# Side-chain replacements in an antibody Fv against a TYRO3-like receptor

The site on this target poses a problem of mixed charge. A loop presents aspartate and glutamate next to lysine, while the neighboring strands mix further charges with hydrophobic side chains. A binder that covers this surface displaces water from polar groups, so it has to offer them suitable partners in return.

The target is the tyrosine-protein kinase receptor TYRO3-like from Clupeocephala, possibly a single domain of it. All structures and binding effects described here are inferred by computation, and none is an experimental observation.

Target sequence: MEVSLCILLFLLHFNEGIHGVRFTKNPSNQTVTQGNMVRLGCAFEGLSEPEIIWMKDGEKLFSTDQMYITLDPHHWETFHSVKSVQQQDAGKYWCEVEYHGTIISSEPAWITVEGMSLKPKVH

Starting Fv: VH: EVQLVQSGAEVKKPGASVKVSCKASGYTFTDYNMHWVRQAPGQGLEWMGRIYPGNGDTNYAQKFQGRVTMTRDTSISTAYMELSRLRSDDTAVYYCARSPLKYWGQGTLVTVSS VL: QSVLTQPPSVSEAPRQRVTISCSGSSSNIGDGDVHWYQQLPGKAPKLLIYYDKRRPAGVSDRFSGSKSGTSASLAISGLQSEDEADYYCAAKDPNLDVYVFGGGTKLTVL

Structure prediction before any mutation:
């Protein structure tokens, strides 16, 4: 009983160390009609106020909004939004965090942009 | 290992065109922008434009708009830069570089002389 | 005419620290990111610093980058004879999606 509990507690601490810093939410692939909005999200755990940057096609994006605490002060979420998607917005997107000189990357997502609406919607 | 291998040196007369190739290996060619940068003898670096090989989208520096065409062939992981109506001041080493301008080709000397 | 302004040359003694400046505008250095390149004679440029302060794998921590307002700096500590080269800053204008380079700085280690 005591040996089994000690092994369990040891394994829990070991697993927490392995998962100390990582992405917990990755962006998802989206197919979007030209002119519509798209929003991508990332979340990262293990740092207070991490510097999460968005990447597109191997280059940094500069339109990142505020980061938000999701569950606790060491778990943060951020978004990248394009209000009116155009063909040049198609491509490969991901997030990065630098941690002790190492780059940790999210899983990537591709935005695919399809045709333009033939008639704009009227409000 | 990321490698960018460019075509060999060229000698051209004024008014001609040149097409420089850049063969990529060691990564997914369609996932990253490819840039073209030139350097005239004894001068600094000058950005010419870039292509996204995934869909062929391009953006050119205003100075080269109308004279440069950047293309790619995804089946052989190769990007191309073509510069038309060559002048003597187009004599330069032309580089391809993968975003974020970390990996560079060896350069291609293009000499424009009569 | 380079869009970014760098001093044409700098020099410093071995083992000392040198700083190379790069001045731009709000539309490039201010709003964008800054990269630094080393170029040895006859060689392609080598990336030293990207996104203002990040170092690629294999680049010595003697090289560091910083940015303030519309200006950026490359610092090199513990100068060695192998550091003699031309150094270029580059910046992206994120609105126009174009890159611009500085005119380059020749570093001499005396």
């Amino acid at each position: 009983m005591e040996v089994s509990l000690c092994i369990l507690l040891f394994l829990l601490h070991f697993n927490e160390g392995i998962h100390g810093v990582r992405f917990t939410k990755n962006p998802s692939n989206q197919t979007v009609t030209q002119g519509n909005m798209v929003r991508l999200g990332c979340a990262f755990e293990g740092l207070s106020e991490p510097e999460i940057i968005w990447m597109k096609d191997g280059e940094k994006l500069f339109s990142t909004d505020q980061m938000y605490i999701t569950l606790d002060p060491h778990h943060w979420e951020t978004f990248h939004s394009v209000k009116s998607v155009q063909q040049q917005d198609a491509g490969k997107y991901w997030c990065e965090v630098e941690y002790h000189g190492t780059i940790i990357s999210s899983e990537p997502a591709w935005i695919t942009v399809e045709g333009m609406s033939l008639k704009p919607k009227v409000h | 290992e990321v490698q960018l291998v460019q075509s060999g040196a060229e000698v051209k007369k004024p008014g001609a065109s040149v097409k420089v190739s850049c063969k990529a290996s060691g990564y997914t060619f369609t996932d990253y922008n490819m840039h073209w940068v030139r350097q005239a003898p004894g001068q600094g670096l000058e950005w010419m434009g870039r292509i996204y090989p995934g869909n062929g989208d391009t953006n050119y520096a205003q100075k080269f708009q109308g004279r440069v065409t950047m293309t790619r062939d995804t089946s052989i992981s190769t990007a191309y830069m073509e510069l038309s109506r060559l002048r003597s001041d187009d004599t330069a080493v032309y580089y391809c570089a993968r975003s974020p301008l970390k990996y560079w080709g060896q350069g291609t000397l293009v000499t424009v002389s009569s | 005419q380079s869009v970014l302004t760098q001093p044409p040359s700098v020099s410093e003694a071995p083992r000392q620290r040198v700083t190379i400046s790069c001045s731009g505008s709000s539309s490039n250095i201010g709003d964008g990111d800054v990269h630094w390149y080393q170029q040895l004679p006859g060689k392609a440029p080598k990336l030293l610093i990207y996104y203002d302060k990040r170092r690629p794998a294999g680049v010595s921590d003697r090289f560091s980058g910083s940015k303030s307002g519309t200006s950026a700096s490359l610092a090199i500590s513990g100068l060695q004879s192998e550091d003699e080269a031309d150094y270029y800053c580059a910046a992206k204008d994120p609105n126009l999606d174009v890159y611009v380079f500085g005119g380059g700085t020749k570093l001499t280690v005396l």

Residues are numbered sequentially along each chain, not by an antibody scheme. VH and VL mark the binder's heavy and light variable domains.

In the starting model, the target loop from Asp57 to Phe62 lies at the center of the interface. Target Glu59 takes hydrogen bonds from VH Asn33 and VH His35 and forms a salt bridge with VL Lys92. On the strands, target Lys92 pairs with VH Asp31, and target Glu96 and Glu98 pair with VL Arg54. Each variant is made from the running best and compared with it, beginning with this design.

## VL Y99K

With VL Y99K, the modelled interface deteriorates. The original tyrosine in CDR-L3 rests against target Glu59, whereas the lysine variant has no reliably predicted binding arrangement. A positive charge looks attractive beside a glutamate, but Glu59 already pairs with VL Lys92, and a flexible lysine may be a poor substitute for the ring's packing surface. The starting design remains the running best.

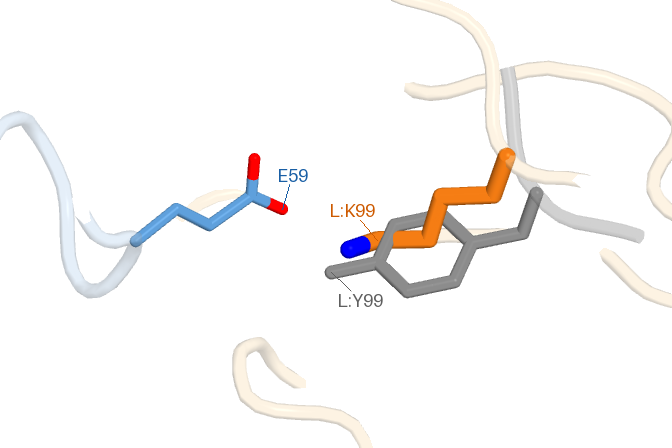
VL Y99K is shown near target Glu59, with the old side chain in gray, the new one in orange and the target's residues in blue. Each close-up shows one of several predicted models, with close polar atoms joined by dashes; the text follows the consensus of the predictions, so the two can differ.

## VH D57Y

The VH D57Y variant ranks higher. The aspartate in CDR-H2 only grazes target Gln88, while tyrosine packs against this residue in a short helix. Elsewhere, VH Asn33 settles against target Glu59. The gain could come from the added surface or from removing a charge that has no partner in the target, and this comparison cannot separate the two. The variant becomes the running best.

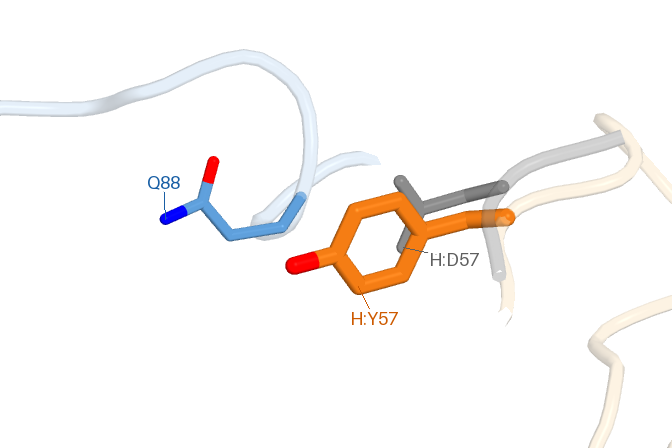
VH D57Y is shown beside target Gln88.

## VH D31T + VH S99G + VL K92F

The combination VH D31T + VH S99G + VL K92F comes out far behind in the prediction. It removes the salt bridge from VH Asp31 to target Lys92, the serine that hydrogen-bonds to the backbone of target Asp57, and the salt bridge from VL Lys92 to target Glu59. No dependable model of the complex emerges. Losing charge partners on both chains is a plausible cause, but this variant cannot apportion the effect, and none of its replacements is kept.

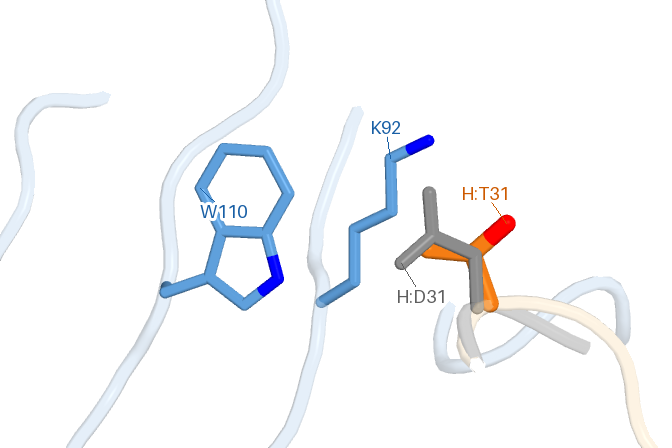
VH D31T is shown with target Lys92 and Trp110, with the variant laid onto the earlier design's pose.

## VH S99G

On its own, VH S99G ranks lower. The serine in CDR-H3 hydrogen-bonds to the backbone of target Asp57 and lies against target Gly58 and Glu59. Glycine loses that bond and hardly reaches the loop. VL Tyr99 gains a hydrogen bond to Glu59, and the like-charge approach of VL Asp97 to Glu59 disappears, but these shifts evidently do not compensate. Serine stays. The loss is smaller than in the preceding variant, so glycine alone does not account for that result.

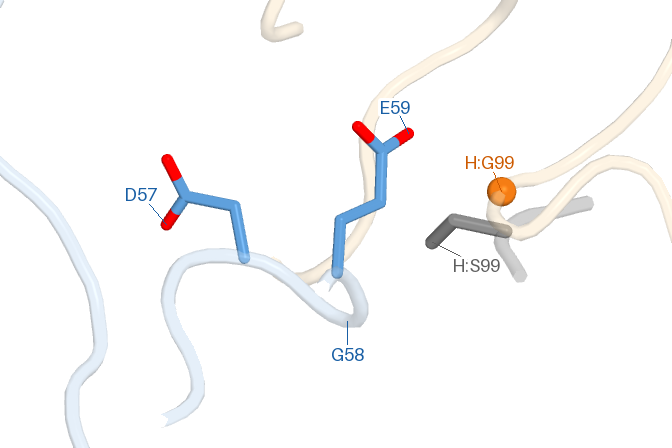
VH S99G is shown against target Asp57, Gly58 and Glu59.

## VH N33R

VH N33R leaves the ranking essentially unchanged. The asparagine in CDR-H1 hydrogen-bonds to target Glu59 and makes a backbone-to-backbone bond with target Asp57. Arginine keeps the backbone bond and forms salt bridges with both acids, but it also brings its charge close to target Lys56. VH Tyr57 picks up contact with target Gln87, while VH Ser99 loses its packing on target Gly58. Repulsion and the cost of burying a charge may cancel the new attraction. Asparagine is retained.

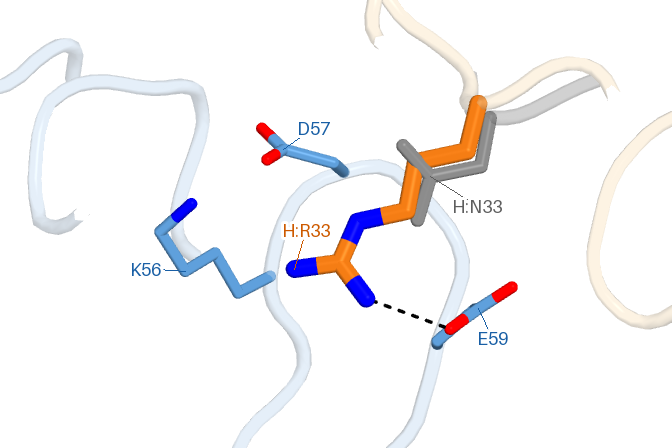
VH N33R is shown among target Lys56, Asp57 and Glu59.

## VH S99N

The prediction places VH S99N about level with the running best. Asparagine still packs against target Gly58 and Glu59, and it hydrogen-bonds to the backbone of Gly58 where serine bonds to that of Asp57. VL Asn95 gains contacts with target Thr64 and Asp65, and VL Tyr99 bonds to Glu59. In exchange, VL Tyr51 leaves target Met55 and VL Arg54 loses its salt bridge to target Glu96. A compact polar side chain appears to serve in either form, and serine is kept.

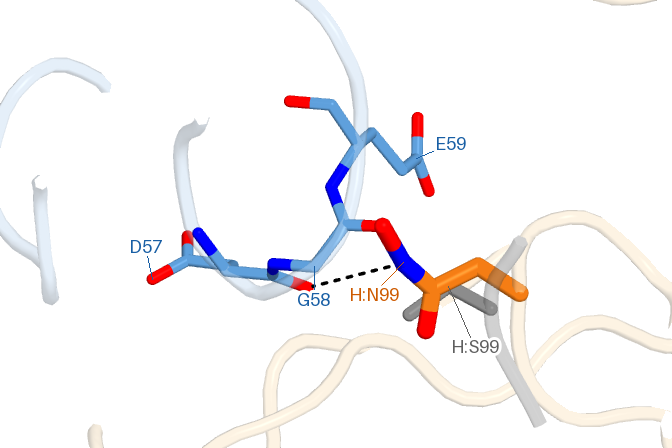
VH S99N is shown next to target Asp57, Gly58 and Glu59.

## VL D33E

VL D33E comes out behind in the prediction. In the running best, this CDR-L1 aspartate forms a salt bridge with target Lys60 and packs against both Lys60 and Phe62. Glutamate holds no stable contact with the target, although VL Asp31 now touches Phe62. Since the charge is unchanged, the likely cause is geometry: an extra methylene shifts the carboxylate and makes it more mobile. The replacement is dropped.

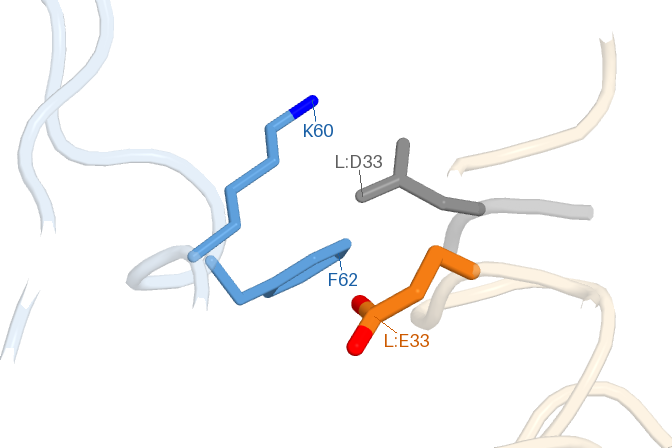
VL D33E is shown with target Lys60 and Phe62.

## VH D31N

With VH D31N, the modelled interface deteriorates sharply. The CDR-H1 aspartate packs against target Lys92 and forms a salt bridge with it, while the asparagine variant cannot be placed on the target with confidence. Asparagine has nearly the same shape as aspartate, so the result points to the negative charge as the important feature. It also suggests that VH D31T could have been enough to cause the large loss in the earlier combination. Aspartate remains.

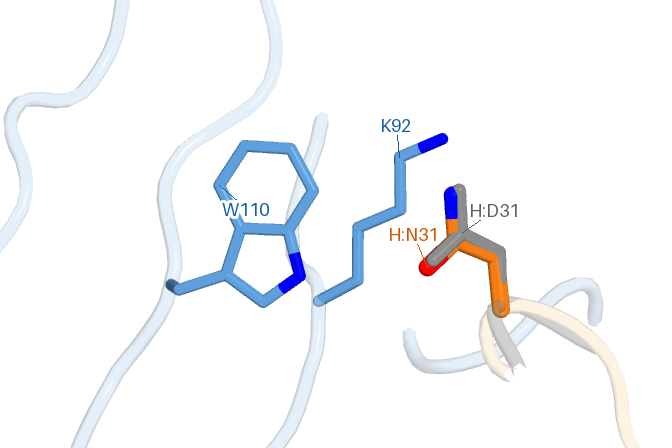
VH D31N is shown near target Lys92 and Trp110, with the variant superposed on the earlier design's pose.

## VH P100L

The VH P100L variant ranks lower. The CDR-H3 proline only brushes target Gly58. Leucine makes a backbone hydrogen bond to target Glu59, but VL Tyr51 loses its packing against target Ile53. The contacts do not clearly explain the outcome. Proline restricts backbone rotation and may help hold this short CDR in shape, and it is retained.

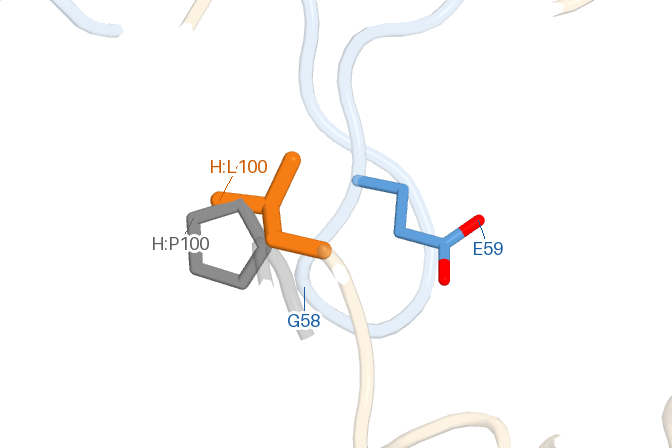
VH P100L is shown beside target Gly58 and Glu59.

## VH S99R

VH S99R falls far behind in the prediction. Serine sits directly against the target loop from Asp57 to Glu59, and with arginine in its place no reliable binding arrangement is found. Despite the nearby acids, there is probably too little room for such a long, charged side chain. Together with the glycine and asparagine variants, this suggests a position that needs a side chain, but a compact one. The running best is unchanged.

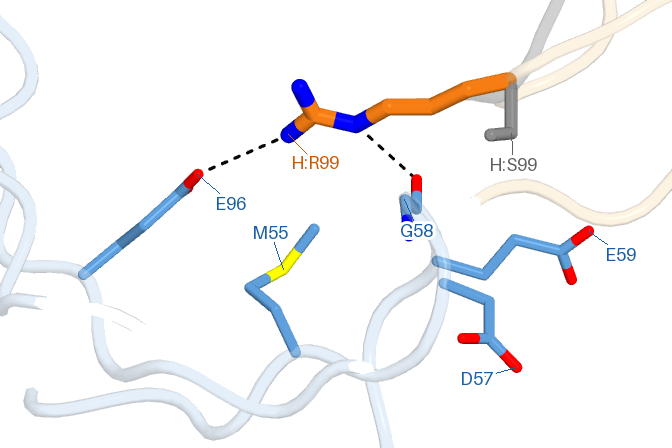
VH S99R is shown with target Met55, Asp57, Gly58, Glu59 and Glu96.

## VL Y99W

With VL Y99W, the modelled interface improves. In the running best, the tyrosine makes only marginal contact with target Glu59, whereas tryptophan hydrogen-bonds to it. The indole offers an NH donor on a broad, rigid ring and adds no charge. Given the lysine result at this position, a neutral aromatic donor seems to suit the glutamate's surroundings better than another cation. This variant, which also carries VH Tyr57, becomes the running best.

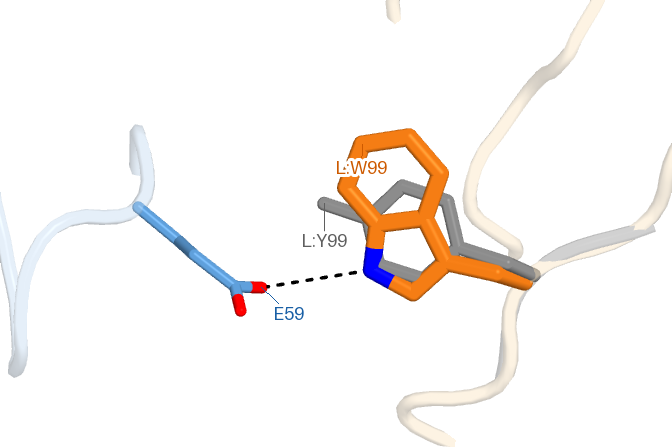
VL Y99W is shown at target Glu59, with the old binder laid onto the new pose.

## VH Y57N

VH Y57N makes no appreciable difference to the ranking. Tyrosine packs against target Gln88, while asparagine hydrogen-bonds to the backbone of target Gln87. Nearby, VH Tyr52 loses its hydrogen bond to target Asp57. The ring is therefore dispensable in the prediction, which suggests that the earlier gain over aspartate reflects a neutral side chain able to engage the helix. Tyrosine stays in the running best.

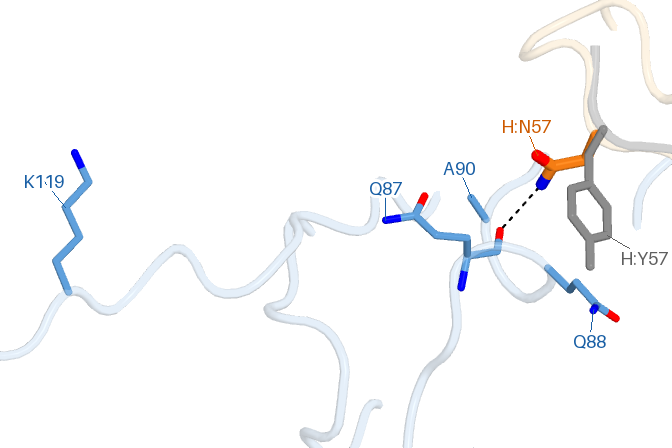
VH Y57N is shown with target Gln87, Gln88, Ala90 and Lys119.

## VH Y52R

For VH Y52R, the prediction is a lower rank. The CDR-H2 tyrosine hydrogen-bonds to target Asp57 and packs against Asp57 and Gly91. Arginine forms a salt bridge with Asp57 and bonds to the backbone of target Ala90, and VH Tyr57 gains contact with target Gln87. However, the ring's packing is lost, and the new charge lies near target Lys56, as it does with arginine at VH 33. These costs probably outweigh the salt bridge, and tyrosine is kept.

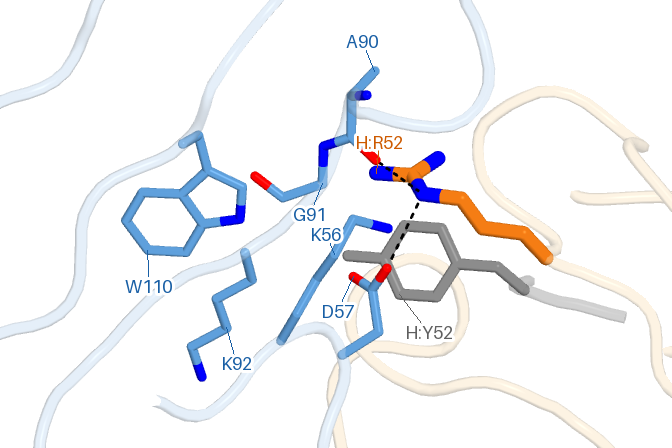
VH Y52R is shown among target Lys56, Asp57, Ala90, Gly91, Lys92 and Trp110.

## VH Y32L + VH Y57N + VL N95H

The variant VH Y32L + VH Y57N + VL N95H comes out ahead in the prediction. In CDR-H1, VH Tyr32 packs against target Gly58, whereas leucine only skims target Asp57, Gly58 and Trp94. VH Asn57 bonds to the backbone of target Gln87 while preserving the packing on Gln88. In CDR-L3, VL Asn95 contacts target Thr64 and the backbone of Asp65, and histidine instead packs against target Phe62.

Other contacts shift as well. VH Ser99 trades its bond to the target Asp57 backbone for one to Glu59, VH Tyr52 loses its bond to Asp57, and VL Asp31 takes over from VL Asp33 against Phe62. Histidine's ring is a reasonable partner for phenylalanine, but no replacement can be credited individually. VH Y57N is neutral alone, and the other two are not tested separately. All three enter the running best.

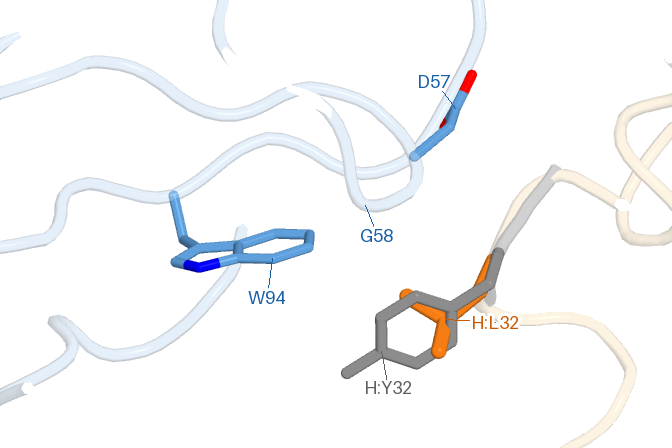
VH Y32L is shown near target Asp57, Gly58 and Trp94.

## VH N33S + VH H35Y + VH N57D

The variant VH N33S + VH H35Y + VH N57D ranks much lower. VH Asn33 and VH His35 both hydrogen-bond to target Glu59, and VH Asn57 engages target Gln87 and Gln88. With all three replaced, the model finds no trustworthy placement. Serine may be too short to reach Glu59, tyrosine may crowd it, and aspartate restores a charge disfavored earlier. Their individual effects are unresolved, and the variant is discarded.

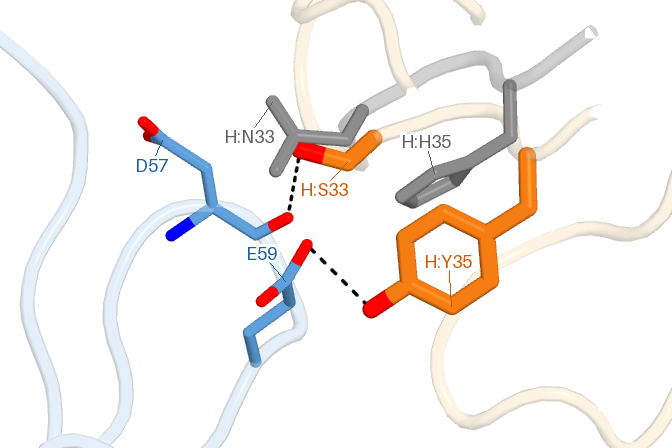
VH N33S and VH H35Y are shown with target Asp57 and Glu59.

## The resulting design

The best design overall carries VH Y32L + VH D57N + VL N95H + VL Y99W relative to the start. It ranks far higher than the starting Fv, and its interface is predicted with confidence.

Final Fv: VH: EVQLVQSGAEVKKPGASVKVSCKASGYTFTDLNMHWVRQAPGQGLEWMGRIYPGNGNTNYAQKFQGRVTMTRDTSISTAYMELSRLRSDDTAVYYCARSPLKYWGQGTLVTVSS VL: QSVLTQPPSVSEAPRQRVTISCSGSSSNIGDGDVHWYQQLPGKAPKLLIYYDKRRPAGVSDRFSGSKSGTSASLAISGLQSEDEADYYCAAKDPHLDVWVFGGGTKLTVL

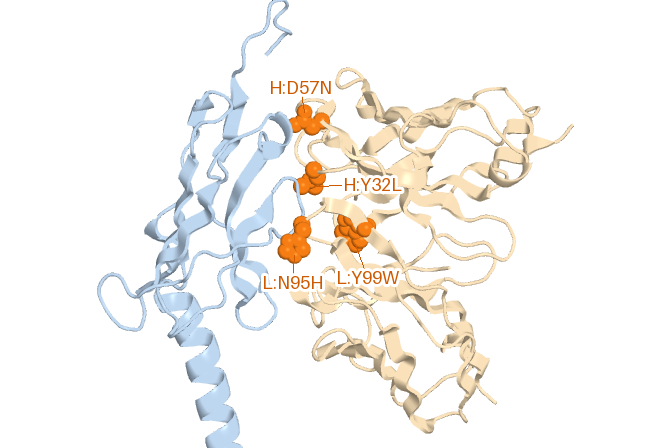
The whole final complex is shown with the target in pale blue, the binder in pale orange and the side chains that differ from the start as orange spheres.

## What the predictions favor at this site

The predictions favor surrounding target Glu59 with neutral hydrogen-bond donors, here VH Asn33, VH His35, VH Ser99 and VL Trp99, alongside the existing salt bridge from VL Lys92. VH 99 does best with a compact polar residue, either serine or asparagine, and VL 99 with tryptophan.

The target's lysines call for well-placed acids. Aspartate at VH 31 meets target Lys92 and appears to need its charge, while aspartate at VL 33 meets target Lys60 and appears to need its short length. VL Arg54 pairs with target Glu96 and Glu98, and VL Tyr51 covers target Met55 and Lys60, although neither position is varied here.

For packing, the models favor tyrosine at VH 52 against target Asp57 and Gly91, and a neutral tyrosine or asparagine at VH 57 beside target Gln87 and Gln88. The best design also sets VL Pro94 and VL His95 against target Phe62, with the histidine's own contribution uncertain.

The predictions argue against neutralizing VH Asp31, lengthening VL Asp33, exchanging VH Pro100 for leucine, or placing glycine or arginine at VH 99. They also give no support to adding positive charge simply because the loop is acidic. Every lysine or arginine introduced there ranks the same or lower, even when it forms a new salt bridge.